# Side-chain edits in a minibinder against a bacterial helix-turn-helix protein

The target was a bacterial DNA-binding helix-turn-helix protein.

Target sequence: MVKKTYNIDVVLQALSDPTRRQVIERLGMGPASVSDLAAPFSMAMPSFMQHLDILESAQLIYTEKVGRVRICYLNQNPFSVMESWLQVQKSLWETRLNQLDSFLLKTKGKKI

Starting minibinder: SPRRRRLSAEEVEADLARLRELAPRAKELLANPSALFYFLFPDFPEPGPGPFYLLDPAVGREFRETIAEIAEILRRQ

In silico complex, binder last:
Amino acid sequence: MVKKTYNIDVVLQALSDPTRRQVIERLGMGPASVSDLAAPFSMAMPSFMQHLDILESAQLIYTEKVGRVRICYLNQNPFSVMESWLQVQKSLWETRLNQLDSFLLKTKGKKI
Amino acid sequence: SPRRRRLSAEEVEADLARLRELAPRAKELLANPSALFYFLFPDFPEPGPGPFYLLDPAVGREFRETIAEIAEILRRQ
């Protein structure tokens, strides 16, 4: 089984732009055509396509032709991987802080 | 004598008292997803409209400062 690897720096750079974040938000609600995704923005189509290229290169979206229309889909996998990684980091910090709490309780009772 | 020398009993007790203030604050901040997110990615831009608008970089800065002070105190113990 091939494990998908996502470069978190590439993902975060792809998400650092407000246009790309709004595209991701819209695709979270379901698939959309390129023209539907572009409609809220007042930029030329070639400029908008560069944003989609960045998202696709970061593996955050994928596209498929359905008839004559190119449909964009959200790729859930990198978001699930990032969420899982963040939960592991949070658990490690919780453990460290709980160990500190235990230490501090022991020292509080040692004064005579 | 140099500040690198062993802490006095009074200095140890002051450090422990400070840790008892900082540890609960760090735990409270960690419950907010913004704390860890911006602690790990401090240069991620402030959110605009969209799914990231709930992330608050000020929470991340406070968490980082709190953890840094805890770490410094623990290093001296």

All structures and outcomes came from computational prediction, and none was measured in an experiment.

## The binder's helices and the target's Trp85 to Asp101 stretch

In the first trial, the predicted outcome of A23E+K27R+L40F+P47G for engagement of the target was an improvement, and all four edits were carried forward. On binder helix 1, Arg27 preserved the lysine's hydrogen bond to target Asn98 and salt bridge to Asp101, and added a hydrogen bond to the backbone of target Leu97. Binder Glu23 still met target Leu100, although it approached the like charge of Asp101. On binder helix 2, Phe40 took over the leucine's place against target Trp85 and Gln89, while Gly47 in the following loop made no lasting contact. No single edit could be credited.

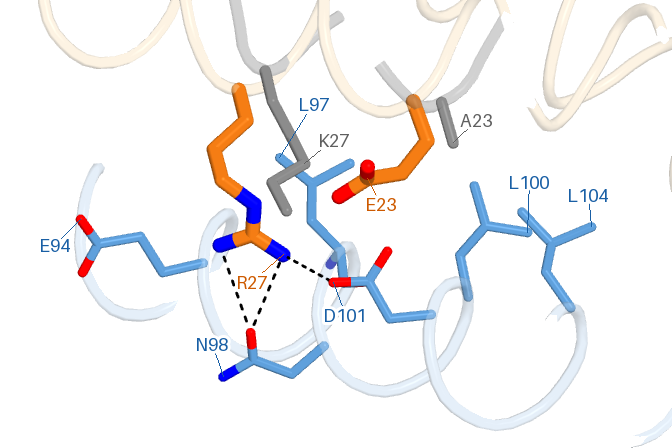
Binder edits K27R and A23E, with old side chains gray, new ones orange, and target residues including Leu97, Asn98, Leu100 and Asp101 blue. In every panel, a dashed line is a polar contact in that particular model; the text counts only contacts that most of the models share.

The next trial, L36Q+I67W, seemed to hurt predicted binding and was discarded. On binder helix 3, Trp67 reached beyond target Trp93 to Arg96 and Leu97, but on helix 2, Gln36 lost the leucine's contact with target Trp93. A polar amide may have suited that aromatic neighbourhood poorly, or the added tryptophan may have been too bulky.

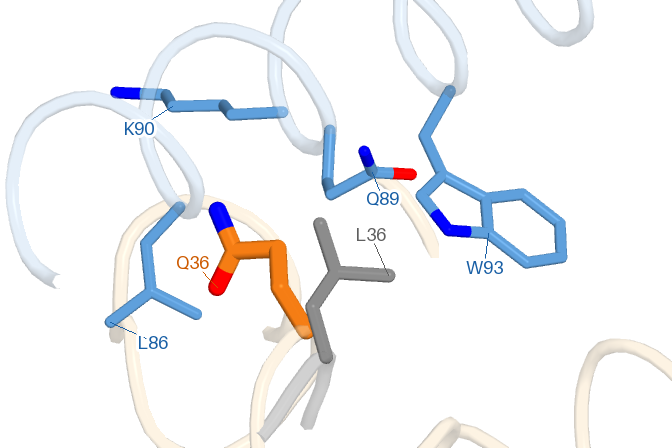
Binder edit L36Q with target Leu86, Gln89, Lys90 and Trp93.

Grafting L36M+L54E onto the best design so far improved its modelled grip on the target, and both edits were kept. Binder Met36 lay against target Gln89, Lys90 and Trp93, just as leucine had, and loop position 54 had no stable target partner before or after. Flexible methionine may have fitted more comfortably, but the contacts did not explain the gain.

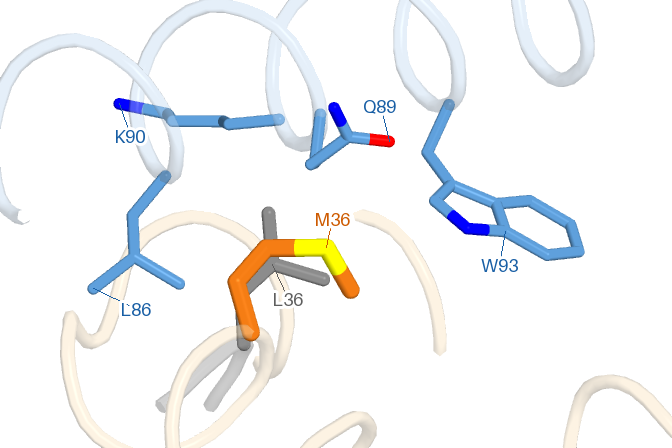
Binder edit L36M with target Leu86, Gln89, Lys90 and Trp93.

The R27E+F41L variant's affinity was estimated to be lower than that of the best design so far. Reversing the charge at binder position 27 removed the bonds to target Asn98 and Asp101. In the binder's loop, Leu41 touched only target Leu12, whereas phenylalanine had also reached Ile8 and Trp85. Either loss could have mattered, and neither edit was retained.

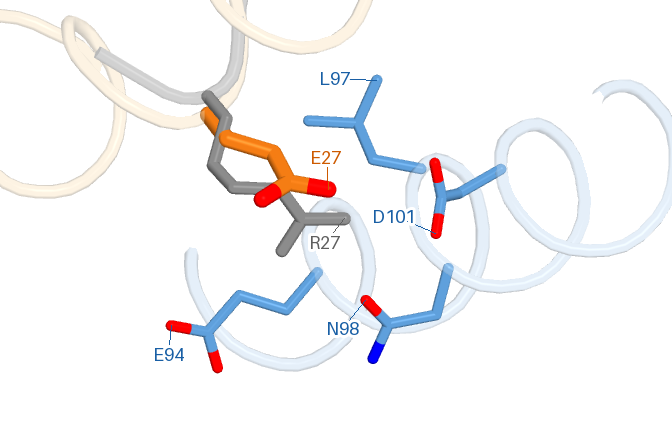
Binder edit R27E with target Glu94, Leu97, Asn98 and Asp101.

Upon E13H+E23R+L30E+I67N, the complex was predicted to form far less readily, and the binder could not be placed reliably. Previously, Leu30 on binder helix 1 had rested against target Lys90, Trp93 and Glu94, and binder Ile67 had also met Trp93. Surrounding that ring with charged and polar groups was a plausible cause, although the other two helix 1 edits could not be excluded.

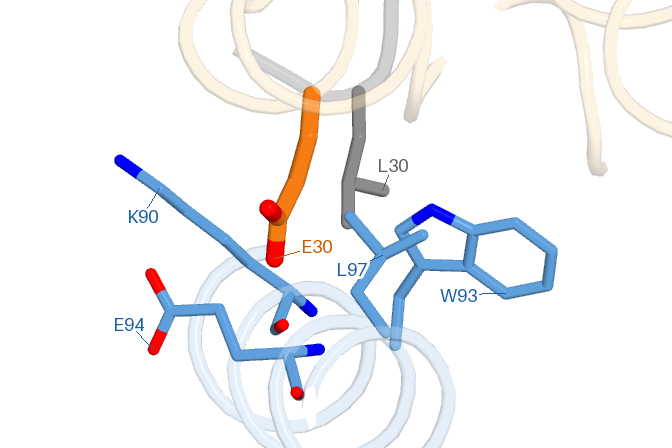
Binder edit L30E with target Lys90, Trp93, Glu94 and Leu97.

The computed outcome of E23A+R27K+Y38R+F40L was a loss of engagement. Binder Lys27 gave up the backbone hydrogen bond to target Leu97, and binder Ala23 no longer reached target Asp101. On binder helix 2, Leu40 still met target Trp85 and Gln89, and Arg38, like the tyrosine before it, had no regular partner. Binder Pro49 and Pro51 also lost contacts, so the cost may have been spread across the interface.

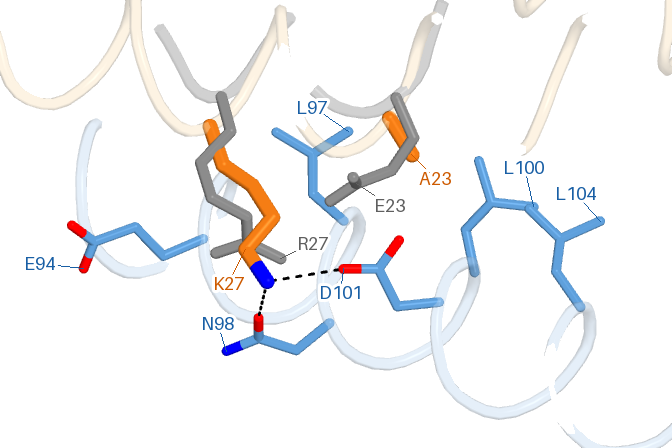
Binder edits R27K and E23A with target Leu97, Asn98, Leu100 and Asp101.

## The binder's aromatic residues and helix 2

The combination F40L+F41Y+F44Y+F63D appeared to hurt predicted binding severely. In the binder's loop, Tyr41 gained a hydrogen bond to target Asp9 and Tyr44 bonded to the target backbone, but they gave up nonpolar contact with target Ile8 and Leu15, respectively. On binder helix 3, Asp63 lost the phenylalanine's contact with target Trp93. Burying a hydroxyl costs it its bonds to water, which may be why the new hydrogen bonds did not compensate.

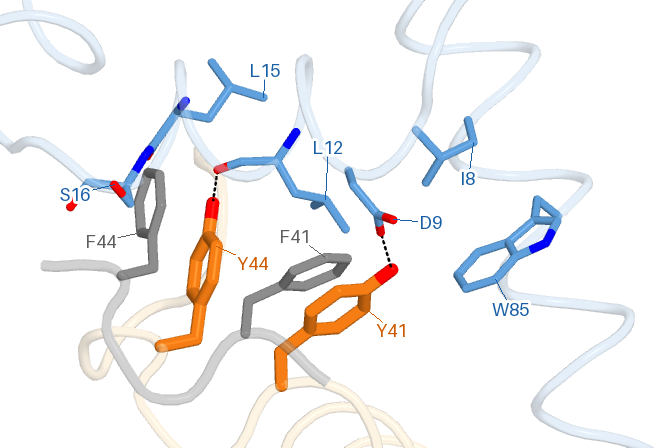
Binder edits F44Y and F41Y with target Ile8, Asp9, Leu12, Leu15, Ser16 and Trp85.

Adding S1P+E23A+M36A+G48A to the best design so far greatly loosened its modelled grip. Binder Ala36 only grazed target Leu86, abandoning the methionine's contacts with Gln89, Lys90 and Trp93. Binder Ala23 retained target Leu100, and binder positions 1 and 48 had little or no contact either way. Truncation at position 36 was the likeliest cause, although replacing a flexible glycine could also have disturbed the loop.

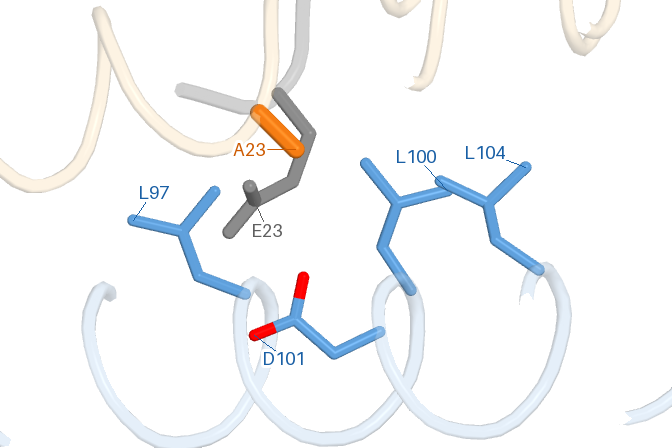
Binder edit E23A with target Leu97, Leu100, Asp101 and Leu104.

## Binder helix 1 opposite target Asp101

The E23A+R27K variant's affinity was estimated to be close to that of the best design so far, which therefore kept Glu23 and Arg27. Binder Lys27 maintained the bonds to target Asn98 and Asp101, though not the backbone bond to Leu97, and binder Ala23 stayed against target Leu100. Because this pair was neutral, the earlier loss with E23A+R27K+Y38R+F40L probably arose from Y38R or F40L. By similar reasoning, the first trial's gain may have come from L40F or P47G.

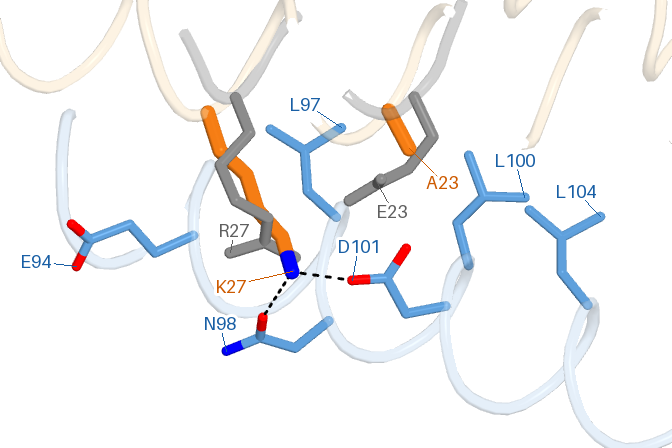
Binder edits R27K and E23A with target Leu97, Asn98, Leu100 and Asp101.

With E23D+F63M, the complex was expected to form less readily. Binder Asp23 touched target Leu100 and Leu104 and, like glutamate, sat near the negative charge of Asp101. Binder Met63 did not maintain the phenylalanine's contact with target Trp93, and binder Met36 lost that ring too. This suggested that coverage of the tryptophan mattered, although the two edits were not separated.

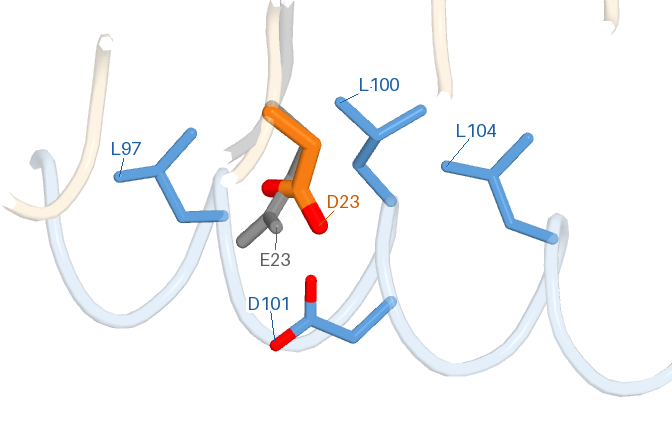
Binder edit E23D with target Leu97, Leu100, Asp101 and Leu104.

## Around target Lys90 and Trp93

The predicted outcome of L30R+M36E was a large loss of engagement, with no dependable arrangement of the complex. Binder Leu30 and Met36 had both lain against target Lys90 and Trp93. Nearby target Glu94 and Lys90 might seem to invite opposite charges, but the result suggested that this site preferred nonpolar contact with their carbon stems and the tryptophan ring.

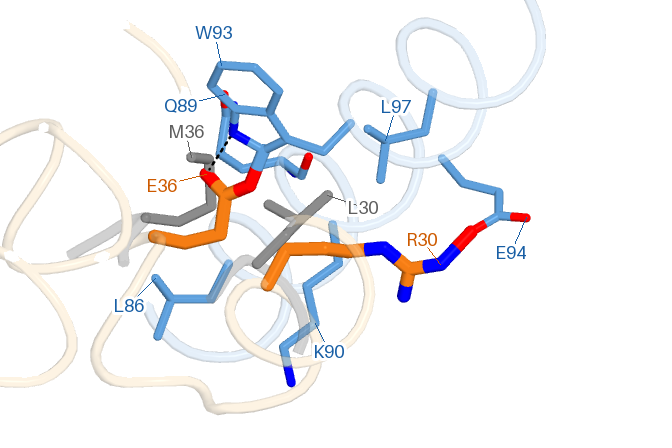
Binder edits M36E and L30R with target Gln89, Lys90, Trp93 and Glu94.

The pair L30Y+M36Y seemed very harmful to computed binding. Binder Tyr30 kept the leucine's partners and added target Leu97, whereas binder Tyr36 exchanged target Gln89 and Trp93 for Leu86. The rigid rings may have been too large for the space, so shape appeared to matter as well as polarity.

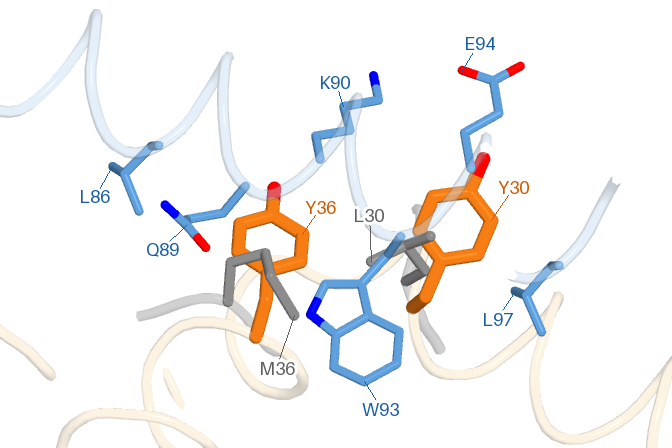
Binder edits L30Y and M36Y with target Leu86, Gln89, Lys90, Trp93 and Leu97.

Grafting M36N+F44L+P51L+Y53R onto the best design so far sharply weakened its predicted hold. Binder Asn36 hydrogen-bonded to the backbone of target Leu86 but lost Trp93. In the binder's loop, Leu44 kept target Leu12 while losing Leu15 and Ser16, Leu51 traded target Ile24 and Glu25 for Phe79, and Arg53 remained peripheral. Reduced nonpolar contact in both helix and loop probably contributed.

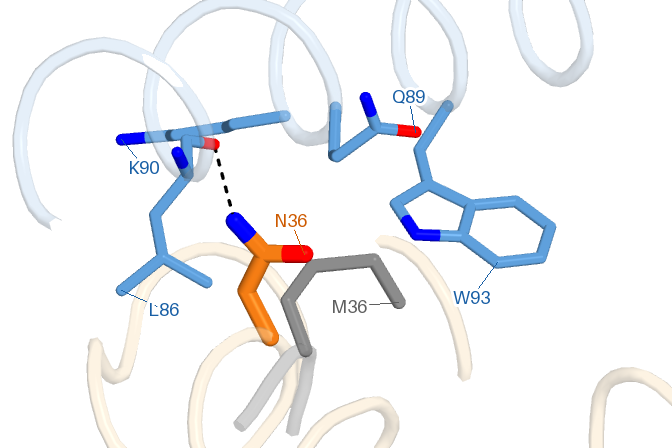
Binder edit M36N with target Leu86, Gln89, Lys90 and Trp93.

## The margins of the interface and binder helix 1

The L16E+E23K+F39R+F40Y variant's estimated affinity was lower than that of the best design so far. Binder Lys23 formed a salt bridge with target Asp101, and binder Tyr40 added a hydrogen bond to target Gln89. However, Glu16 on binder helix 1 largely lost the leucine's contact with target Phe103 and Thr107, and Arg39 on helix 2 brought a positive charge near target Arg96. These costs may have outweighed the new polar bonds.

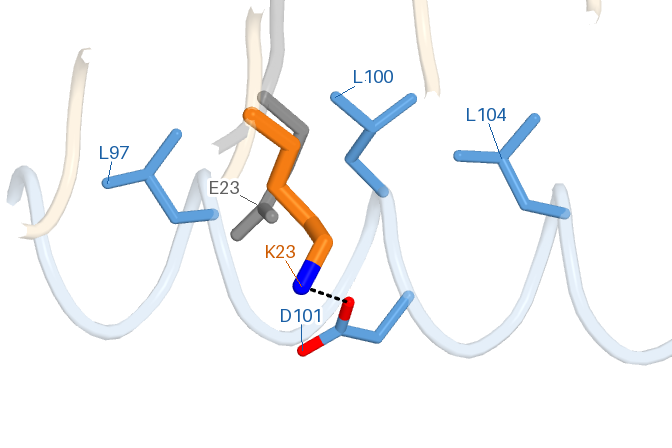
Binder edit E23K with target Leu97, Leu100, Asp101 and Leu104.

Upon Y53S+I73L, the modelled complex formed more readily, and both edits were carried forward. Binder Tyr53 had only brushed target Glu83, and neither Ser53 in the loop nor Leu73 on helix 3 consistently touched the target. The effect may have been indirect, since the loop's contacts shifted: binder Pro51 gained target Leu15, and binder Phe52 replaced Pro49 against target Leu12 and Met82.

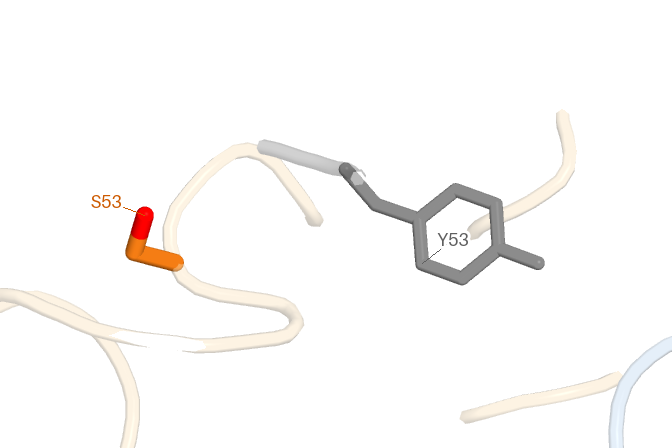
Binder edit Y53S, with the old binder laid onto the new pose.

The outcome of R27A+L30W for predicted engagement was a large loss. Binder Ala27 could not bond to target Asn98 or Asp101. Binder Trp30 exchanged target Glu94 for Leu97, while binder Met36 lost target Gln89 and Trp93, as though crowded by the larger ring. The missing polar bonds and the added bulk could each have been responsible.

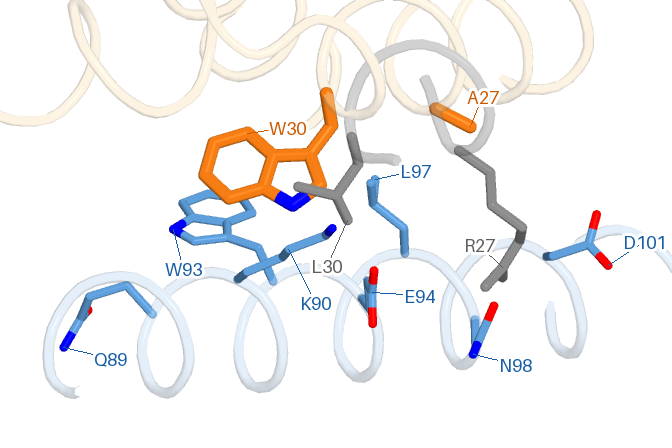
Binder edits L30W and R27A with target Lys90, Trp93, Leu97, Asn98 and Asp101.

## The interface as a whole

The best design overall carried A23E+K27R+L36M+L40F+P47G+Y53S+L54E+I73L and was predicted to bind far better than the starting design.

Final sequence: SPRRRRLSAEEVEADLARLRELEPRARELLANPSAMFYFFFPDFPEGGPGPFSELDPAVGREFRETIAEIAELLRRQ

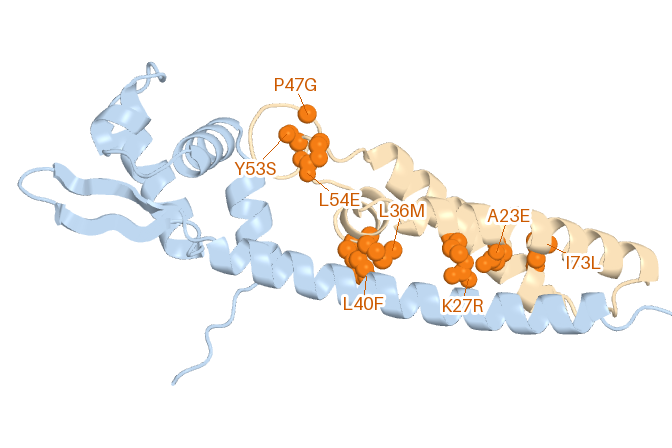
The whole final complex, with the target pale blue, the binder pale orange, and side chains that differ from the start as orange spheres.

The predictions favored a nonpolar enclosure of target Trp93 by binder Leu30, Met36, Phe63 and Ile67. Positions 30 and 36 appeared to need medium-sized hydrophobic side chains, since every variant with a charged, polar, aromatic or very small residue there fared worse, though always alongside other edits. A second patch, around target Ile8, Leu12, Leu15, Met82 and Trp85, was covered by binder phenylalanines 37, 40, 41, 44 and 52. Variants that put leucine or tyrosine at positions 40, 41 or 44 were disfavored.

On binder helix 1, the predictions favored arginine or lysine at position 27 to reach target Asn98 and Asp101, and probably a nonpolar residue at position 16 against target Phe103. Binder position 23 accepted alanine or glutamate, and edits away from direct contact could also help. Above all, the predictions argued against trading well-fitted nonpolar contact for extra hydrogen bonds, charges or bulk.